Recognition of a Pseudomonas GNAT family acetyltransferase by a minibinder

The surface that this binder covers on its target, a GNAT family acetyltransferase from Pseudomonas, has two parts. One is a group of helices rich in nonpolar side chains. The other is a stretch of strands and loops that offers backbone hydrogen-bonding groups among charged and aromatic residues. The binder is a helical protein of 66 residues. All structures and effects on binding described here come from structure prediction, not from experiment.

Target sequence: MPYTADILKRFNEDTDDLDGGFWVEKLRDGTPMLIRQLADKDRDREFSFLNDLGKGMAHFRFLGSFSKYAKVHDQLMDIDLHNRMAYIALAFENDELTEIGVARYGAYEGDAHCEFAIAVSEKWQRRGVATALMKRLMETATSEGFSKISSMDASGNLAMDGLAMSIGFTRFKDEQHGPRVFHEYILAL

Starting binder sequence: MTKREVLETLKYILENWGQMSDILQDVIDNSDDPEFVLIATMIYAFSGSEAREFIKDLVEDIEEEL

The binder's third helix lies against the target's helices, its second helix meets the strand around target Met152, and its fourth helix and the preceding loop reach both parts of the surface. Each variant carries one or more swaps and is compared with the working design, the best sequence up to that point.

E35K reverses the charge of binder Glu35, a third-helix residue that hydrogen bonds to target Tyr69. The swap is predicted to impair binding and is dropped. The binder can no longer be placed reliably, so there are no new contacts to read. Loss of the hydrogen bond and repulsion from nearby target Lys68 are plausible causes.

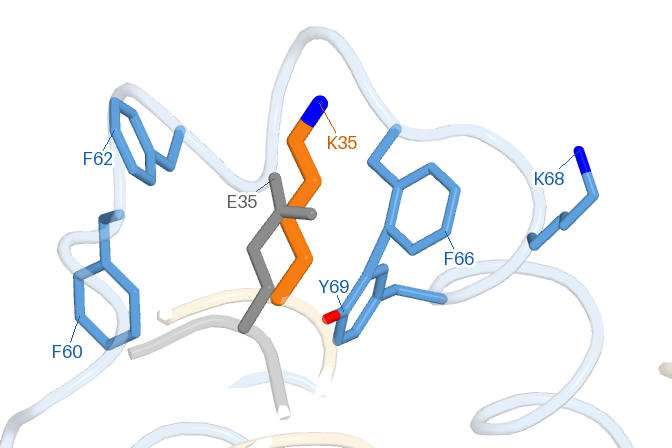
E35K is shown with the old side chain in gray, the new one in orange and target residues, including Phe66, Lys68 and Tyr69, in blue. Dashes in these pictures mark polar contacts in a single prediction; some don't hold up in repeat predictions, and the text doesn't count them.

S49M lengthens binder Ser49, which rests on target Tyr108 from the fourth helix and makes a backbone hydrogen bond to Glu115. Predicted binding is about the same, and serine stays. Methionine keeps both contacts and adds target Arg84, Gly106 and Ala107, but the second helix trades some contacts for others, which may offset any gain.

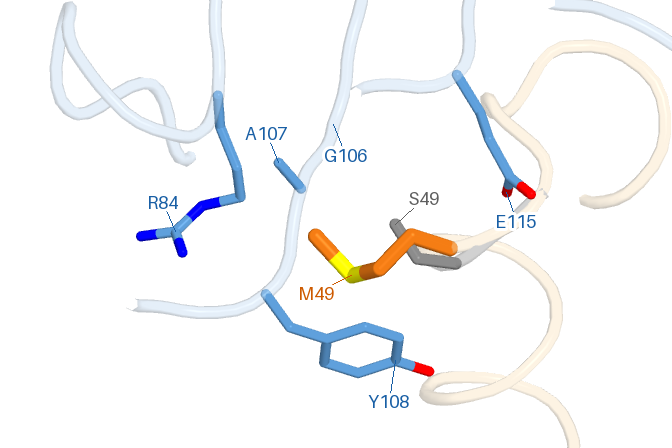
S49M is shown among target Arg84, Gly106, Ala107, Tyr108 and Glu115.

S47N alters the binder's loop, where Ser47 fits against target Tyr105, Glu115 and Phe116 and hydrogen bonds to the backbone of Gly106. This is predicted to impair binding, so serine is kept. No dependable bound arrangement emerges. Asparagine can also form hydrogen bonds, but its larger amide probably does not fit so close to the strands.

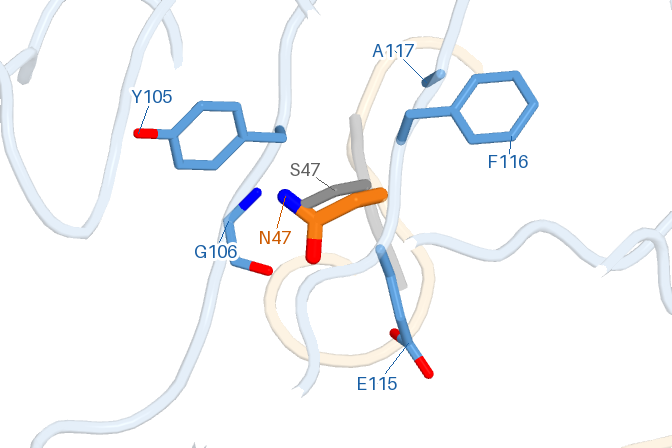
S47N is shown beside target Tyr105, Gly106, Glu115 and Phe116.

F46L trims the neighboring binder residue, Phe46, which touches target Gln75, Leu76 and Arg104. The prediction is essentially unchanged, and the swap is not adopted. Leucine holds on to Gln75 and Leu76 but leaves Arg104, suggesting that the aromatic ring offers no net advantage here.

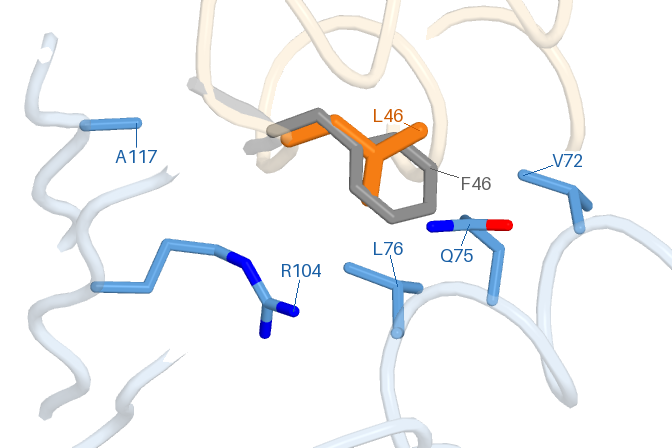
F46L is shown with target Gln75, Leu76 and Arg104.

D61E extends binder Asp61, a fourth-helix residue with no consistent target partner. It makes no clear difference to predicted binding, and aspartate remains. Glutamate reaches target Lys68 and Lys71 and forms salt bridges with both. Such pairs may gain little more than they cost in lost hydration and side-chain freedom.

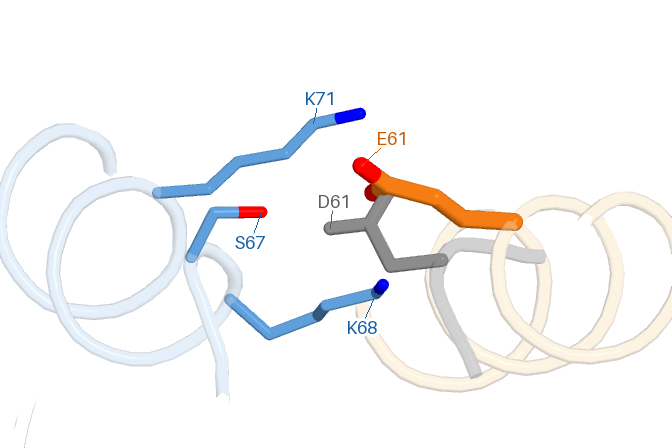
D61E is shown near target Ser67, Lys68 and Lys71.

M20Y puts a ring in place of binder Met20, which leans on target Met152 from the second helix. Modelled binding holds level, so methionine stays. Tyrosine meets the same partner, and either side chain seems adequate for this contact.

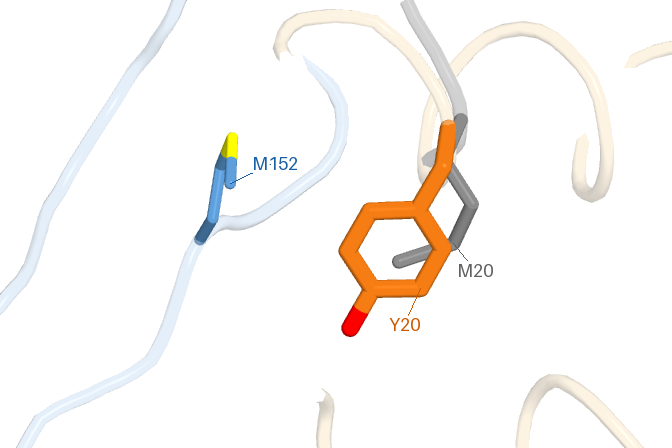
M20Y is shown next to target Met152.

S47W returns to the binder serine that sits against target Tyr105, Glu115 and Phe116 and bonds to the Gly106 backbone. Tryptophan is predicted to impair binding and is rejected. As with asparagine, the binder's position becomes uncertain. Two chemically different but larger replacements point to a tight space suited to a small hydroxyl side chain.

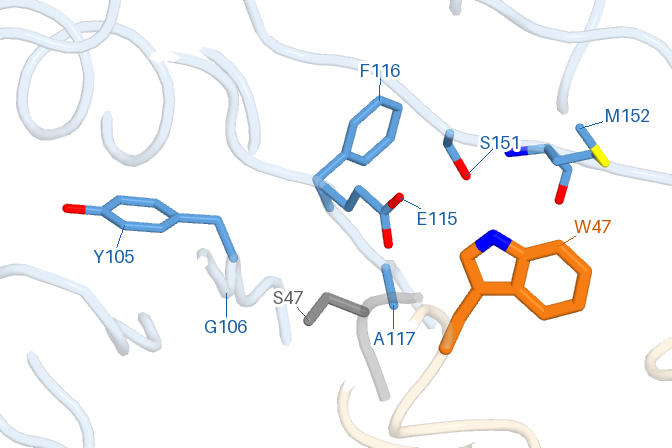
S47W is shown with target Tyr105, Gly106, Glu115, Phe116 and Met152.

F46A cuts binder Phe46 back to a methyl group, removing the ring that contacts target Gln75, Leu76 and Arg104. The swap is predicted to improve binding greatly, and this variant becomes the working design. Alanine only grazes target Leu76, Arg104 and Ala117. Elsewhere, binder Asp22 gains a salt bridge to target Arg180 and binder Leu38 reaches target Ala58, while some second-helix contacts lapse. A likely reading is that phenylalanine and leucine both crowd this spot, whereas alanine lets the binder settle more comfortably.

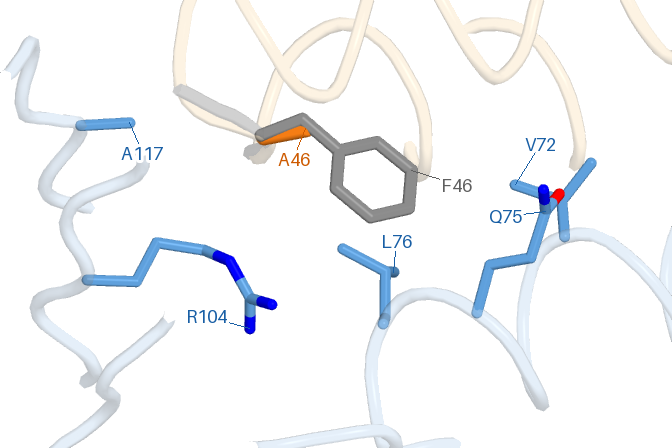
F46A is shown with target Gln75, Leu76, Arg104 and Ala117.

F54I replaces binder Phe54, which lies against target Val72, Gln75 and Leu76 from the fourth helix. Isoleucine is predicted to improve binding and joins Ala46 in the working design. It touches the same residues, so the contacts alone do not explain the gain. The more compact side chain may simply match this helical face better.

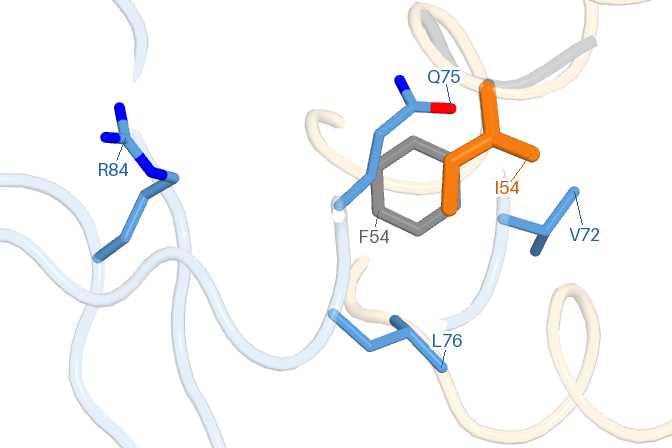
F54I is shown against target Val72, Gln75 and Leu76.

E35F and L38I change the third helix together. In the working design, binder Glu35 touches target Tyr69 and hydrogen bonds to the Lys68 backbone, while binder Leu38 contacts target Phe47, Asn51 and Tyr69. The pair is predicted to impair binding and is set aside. Phe35 keeps Tyr69 but loses the hydrogen bond, and Ile38 adds target Leu50 and Ala58. The lost bond or isoleucine's weaker preference for helices could be responsible, but the two swaps cannot be separated.

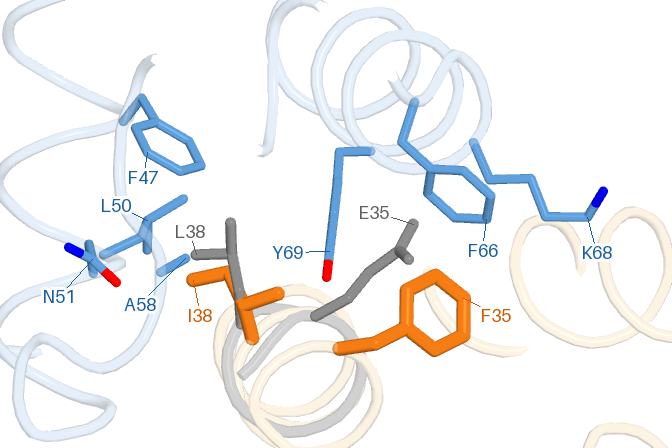
E35F and L38I are shown with target Phe47, Leu50, Asn51, Ala58, Lys68 and Tyr69.

E50Y exchanges binder Glu50, the fourth-helix salt-bridge partner of target Arg104, for a neutral aromatic residue. This variant is predicted to impair binding, and glutamate is retained. Tyrosine hydrogen bonds to the backbone of target Gln75 and Asp78 and lies against Gln75, Leu76 and Arg84. These contacts apparently fail to repay the loss of the charge pair and of neighboring contacts made by binder Ser49 and Ile54.

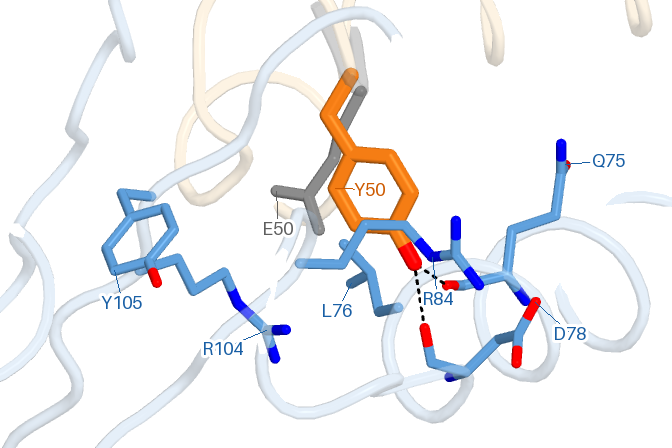
E50Y is shown among target Gln75, Leu76, Asp78, Arg84 and Arg104.

D32I gives a nonpolar side chain to a binder loop position where Asp32 just brushes target Met57. Predicted binding scarcely moves, and the swap is left out. Isoleucine makes the same glancing contact, probably too marginal for its chemistry to matter.

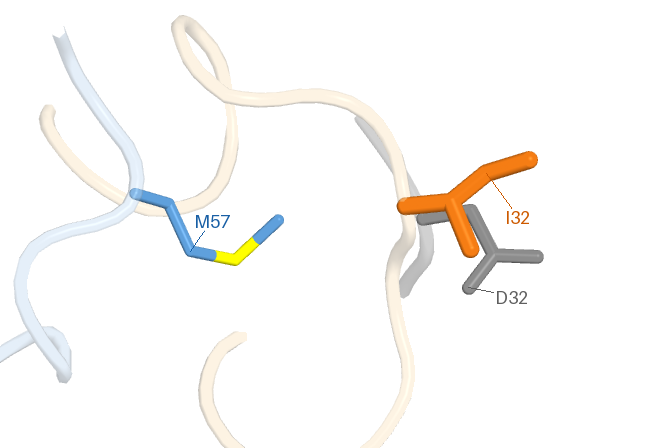
D32I is shown near target Met57.

S21K and S49V act on separate helices. Binder Ser21 has only faint contact with target Met152. Binder Ser49 by now hydrogen bonds to target Gly106, Ala107 and Glu115 and rests on Ala107 and Tyr108. Together the swaps are predicted to improve binding, and both enter the working design. Lys21 forms a salt bridge with target Asp153, Val49 covers target Gly106, Ala107, Tyr108 and Glu115 without the hydrogen bonds, and binder Trp17 meets target Met152. The charge pair, the nonpolar packing or both may supply the gain.

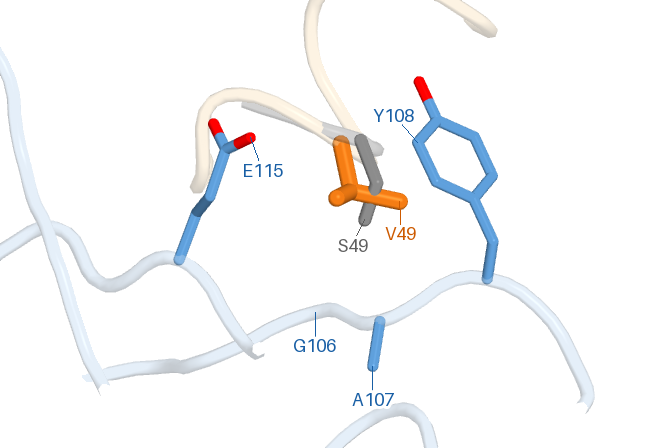
S49V is shown with target Gly106, Ala107, Tyr108 and Glu115.

L38H and Y44A both fall in the third helix. Binder Leu38 sits among target Phe47, Asn51, Ala58 and Tyr69, and binder Tyr44 lightly touches target Asp153 and Asn157. The combination is predicted to impair binding and is discarded. His38 hydrogen bonds to Asn51 and Tyr69 and reaches target Met57 but gives up Phe47 and Ala58, while Ala44 has no lasting contact. A polar ring may suit this largely nonpolar site poorly, although removal of the tyrosine could also contribute.

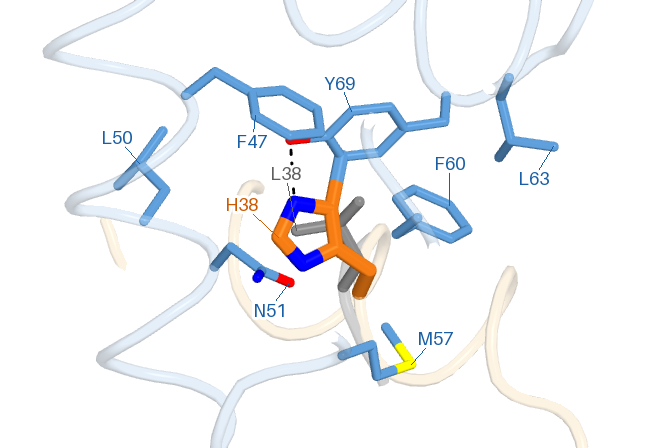
L38H is shown among target Phe47, Asn51, Met57 and Tyr69.

K21G and E35V remove two binder charges: Lys21, paired with target Asp153, and Glu35, which now rests on target Phe66. These swaps are predicted to impair binding, and neither is kept. Val35 still meets Phe66, but Gly21 has no stable partner and binder Trp17 leaves target Met152. The broken salt bridge and glycine's tendency to loosen helices are reasonable explanations, though every variant that replaces Glu35 also fares worse.

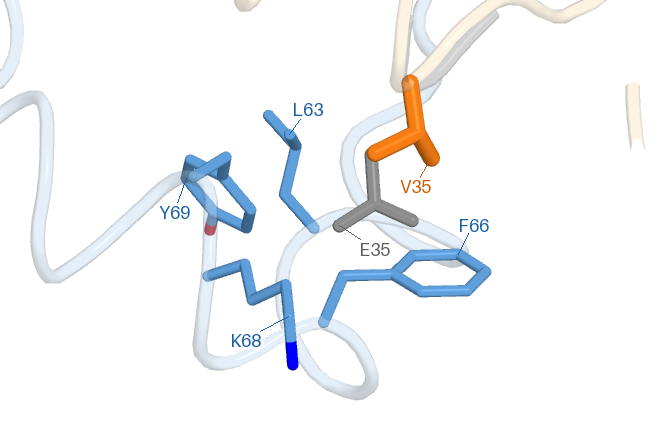
E35V is shown with target Leu63, Phe66, Lys68 and Tyr69.

I62D places an acid on the fourth helix, where binder Ile62 lies against target Lys68. Aspartate is predicted to impair binding, so isoleucine stays. Asp62 forms a salt bridge with Lys68, but binder Glu65 loses its own bridge to that lysine. The variant seems to trade one charge pair for another while giving up nonpolar packing.

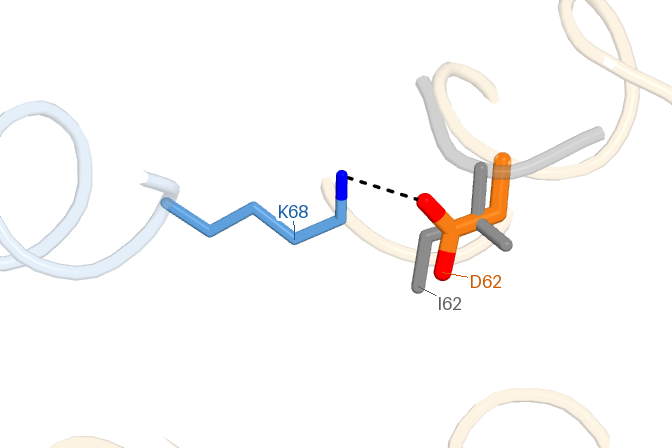
I62D is shown beside target Lys68.

E53Q neutralizes binder Glu53, a fourth-helix residue at the fringe of target Gln75. The effect on predicted binding is negligible, and glutamate remains. Glutamine is just as loosely engaged, which suggests that this charge contributes little.

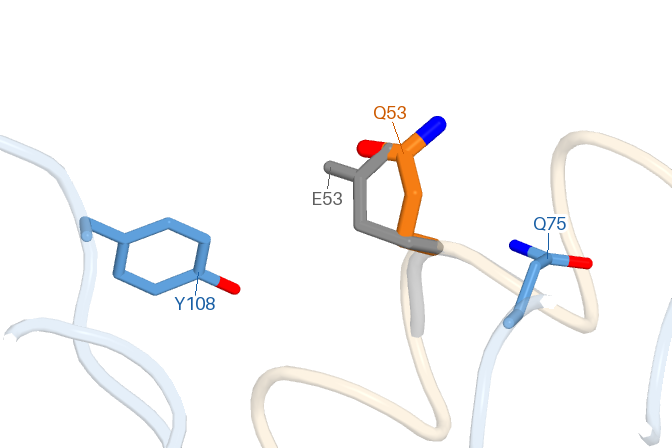
E53Q is shown with target Gln75 and Tyr108.

A45S adds a hydroxyl to binder Ala45, which skims target Leu50, Arg104 and Ala117 at the end of the third helix. Binding is predicted to be much the same, and alanine is kept. Serine adds a faint contact with target Leu76 but no hydrogen bond, so the hydroxyl appears to be tolerated without being used.

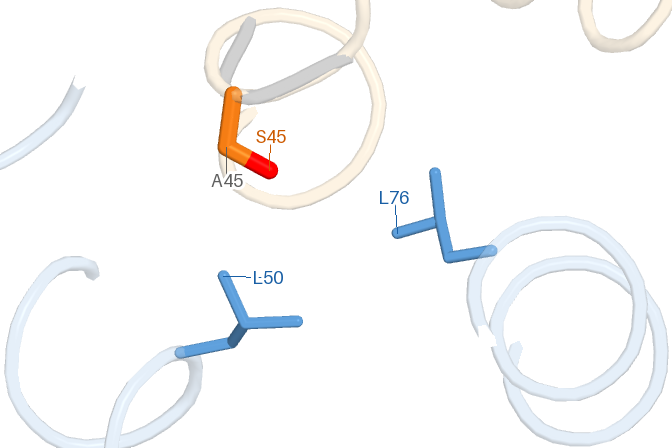
A45S is shown near target Leu50 and Leu76.

The best design of the series carries S21K, F46A, S49V and F54I. It is predicted to bind far better than the starting design, and its interface is modelled with confidence.

Final binder sequence: MTKREVLETLKYILENWGQMKDILQDVIDNSDDPEFVLIATMIYAASGVEAREIIKDLVEDIEEEL

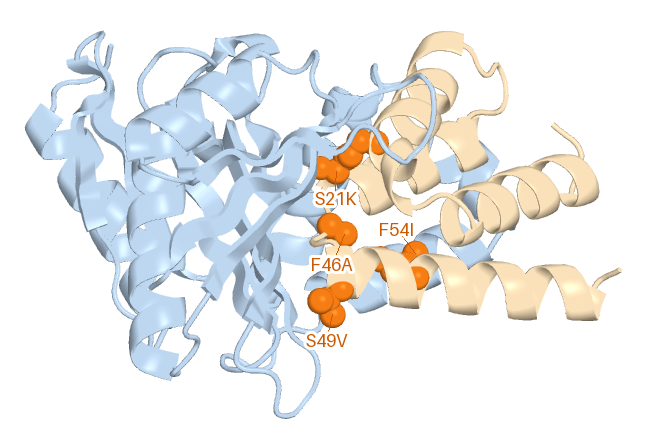
The final complex is shown with the target in pale blue, the binder in pale orange and the side chains from S21K, F46A, S49V and F54I as orange spheres.

On the target's helices, the predictions favor a nonpolar binder face. Binder Leu38 and Met42 cover the patch around target Phe47, flanked by binder Pro34, Val37, Ile39 and Thr41. Isoleucine is preferred to phenylalanine at binder position 54, against target Val72 and Leu76, and to aspartate at position 62, against target Lys68. In the binder's loop they favor small residues: alanine at 46, the largest predicted gain, and serine at 47, bonded to the backbone of target Gly106.

Around this core, the favored design pairs binder Glu50 with target Arg104 and binder Lys21 with target Asp153, although the benefit of Lys21 is seen only together with binder Val49. Binder Glu35 is best left in place. The predictions argue against bulk at binder positions 46 and 47, a positive charge at 35, and giving up an established salt bridge or nonpolar contact for new polar ones. Swaps at lightly engaged positions such as 32, 45, 53 and 61 leave predicted binding about where it is, even when they add contacts.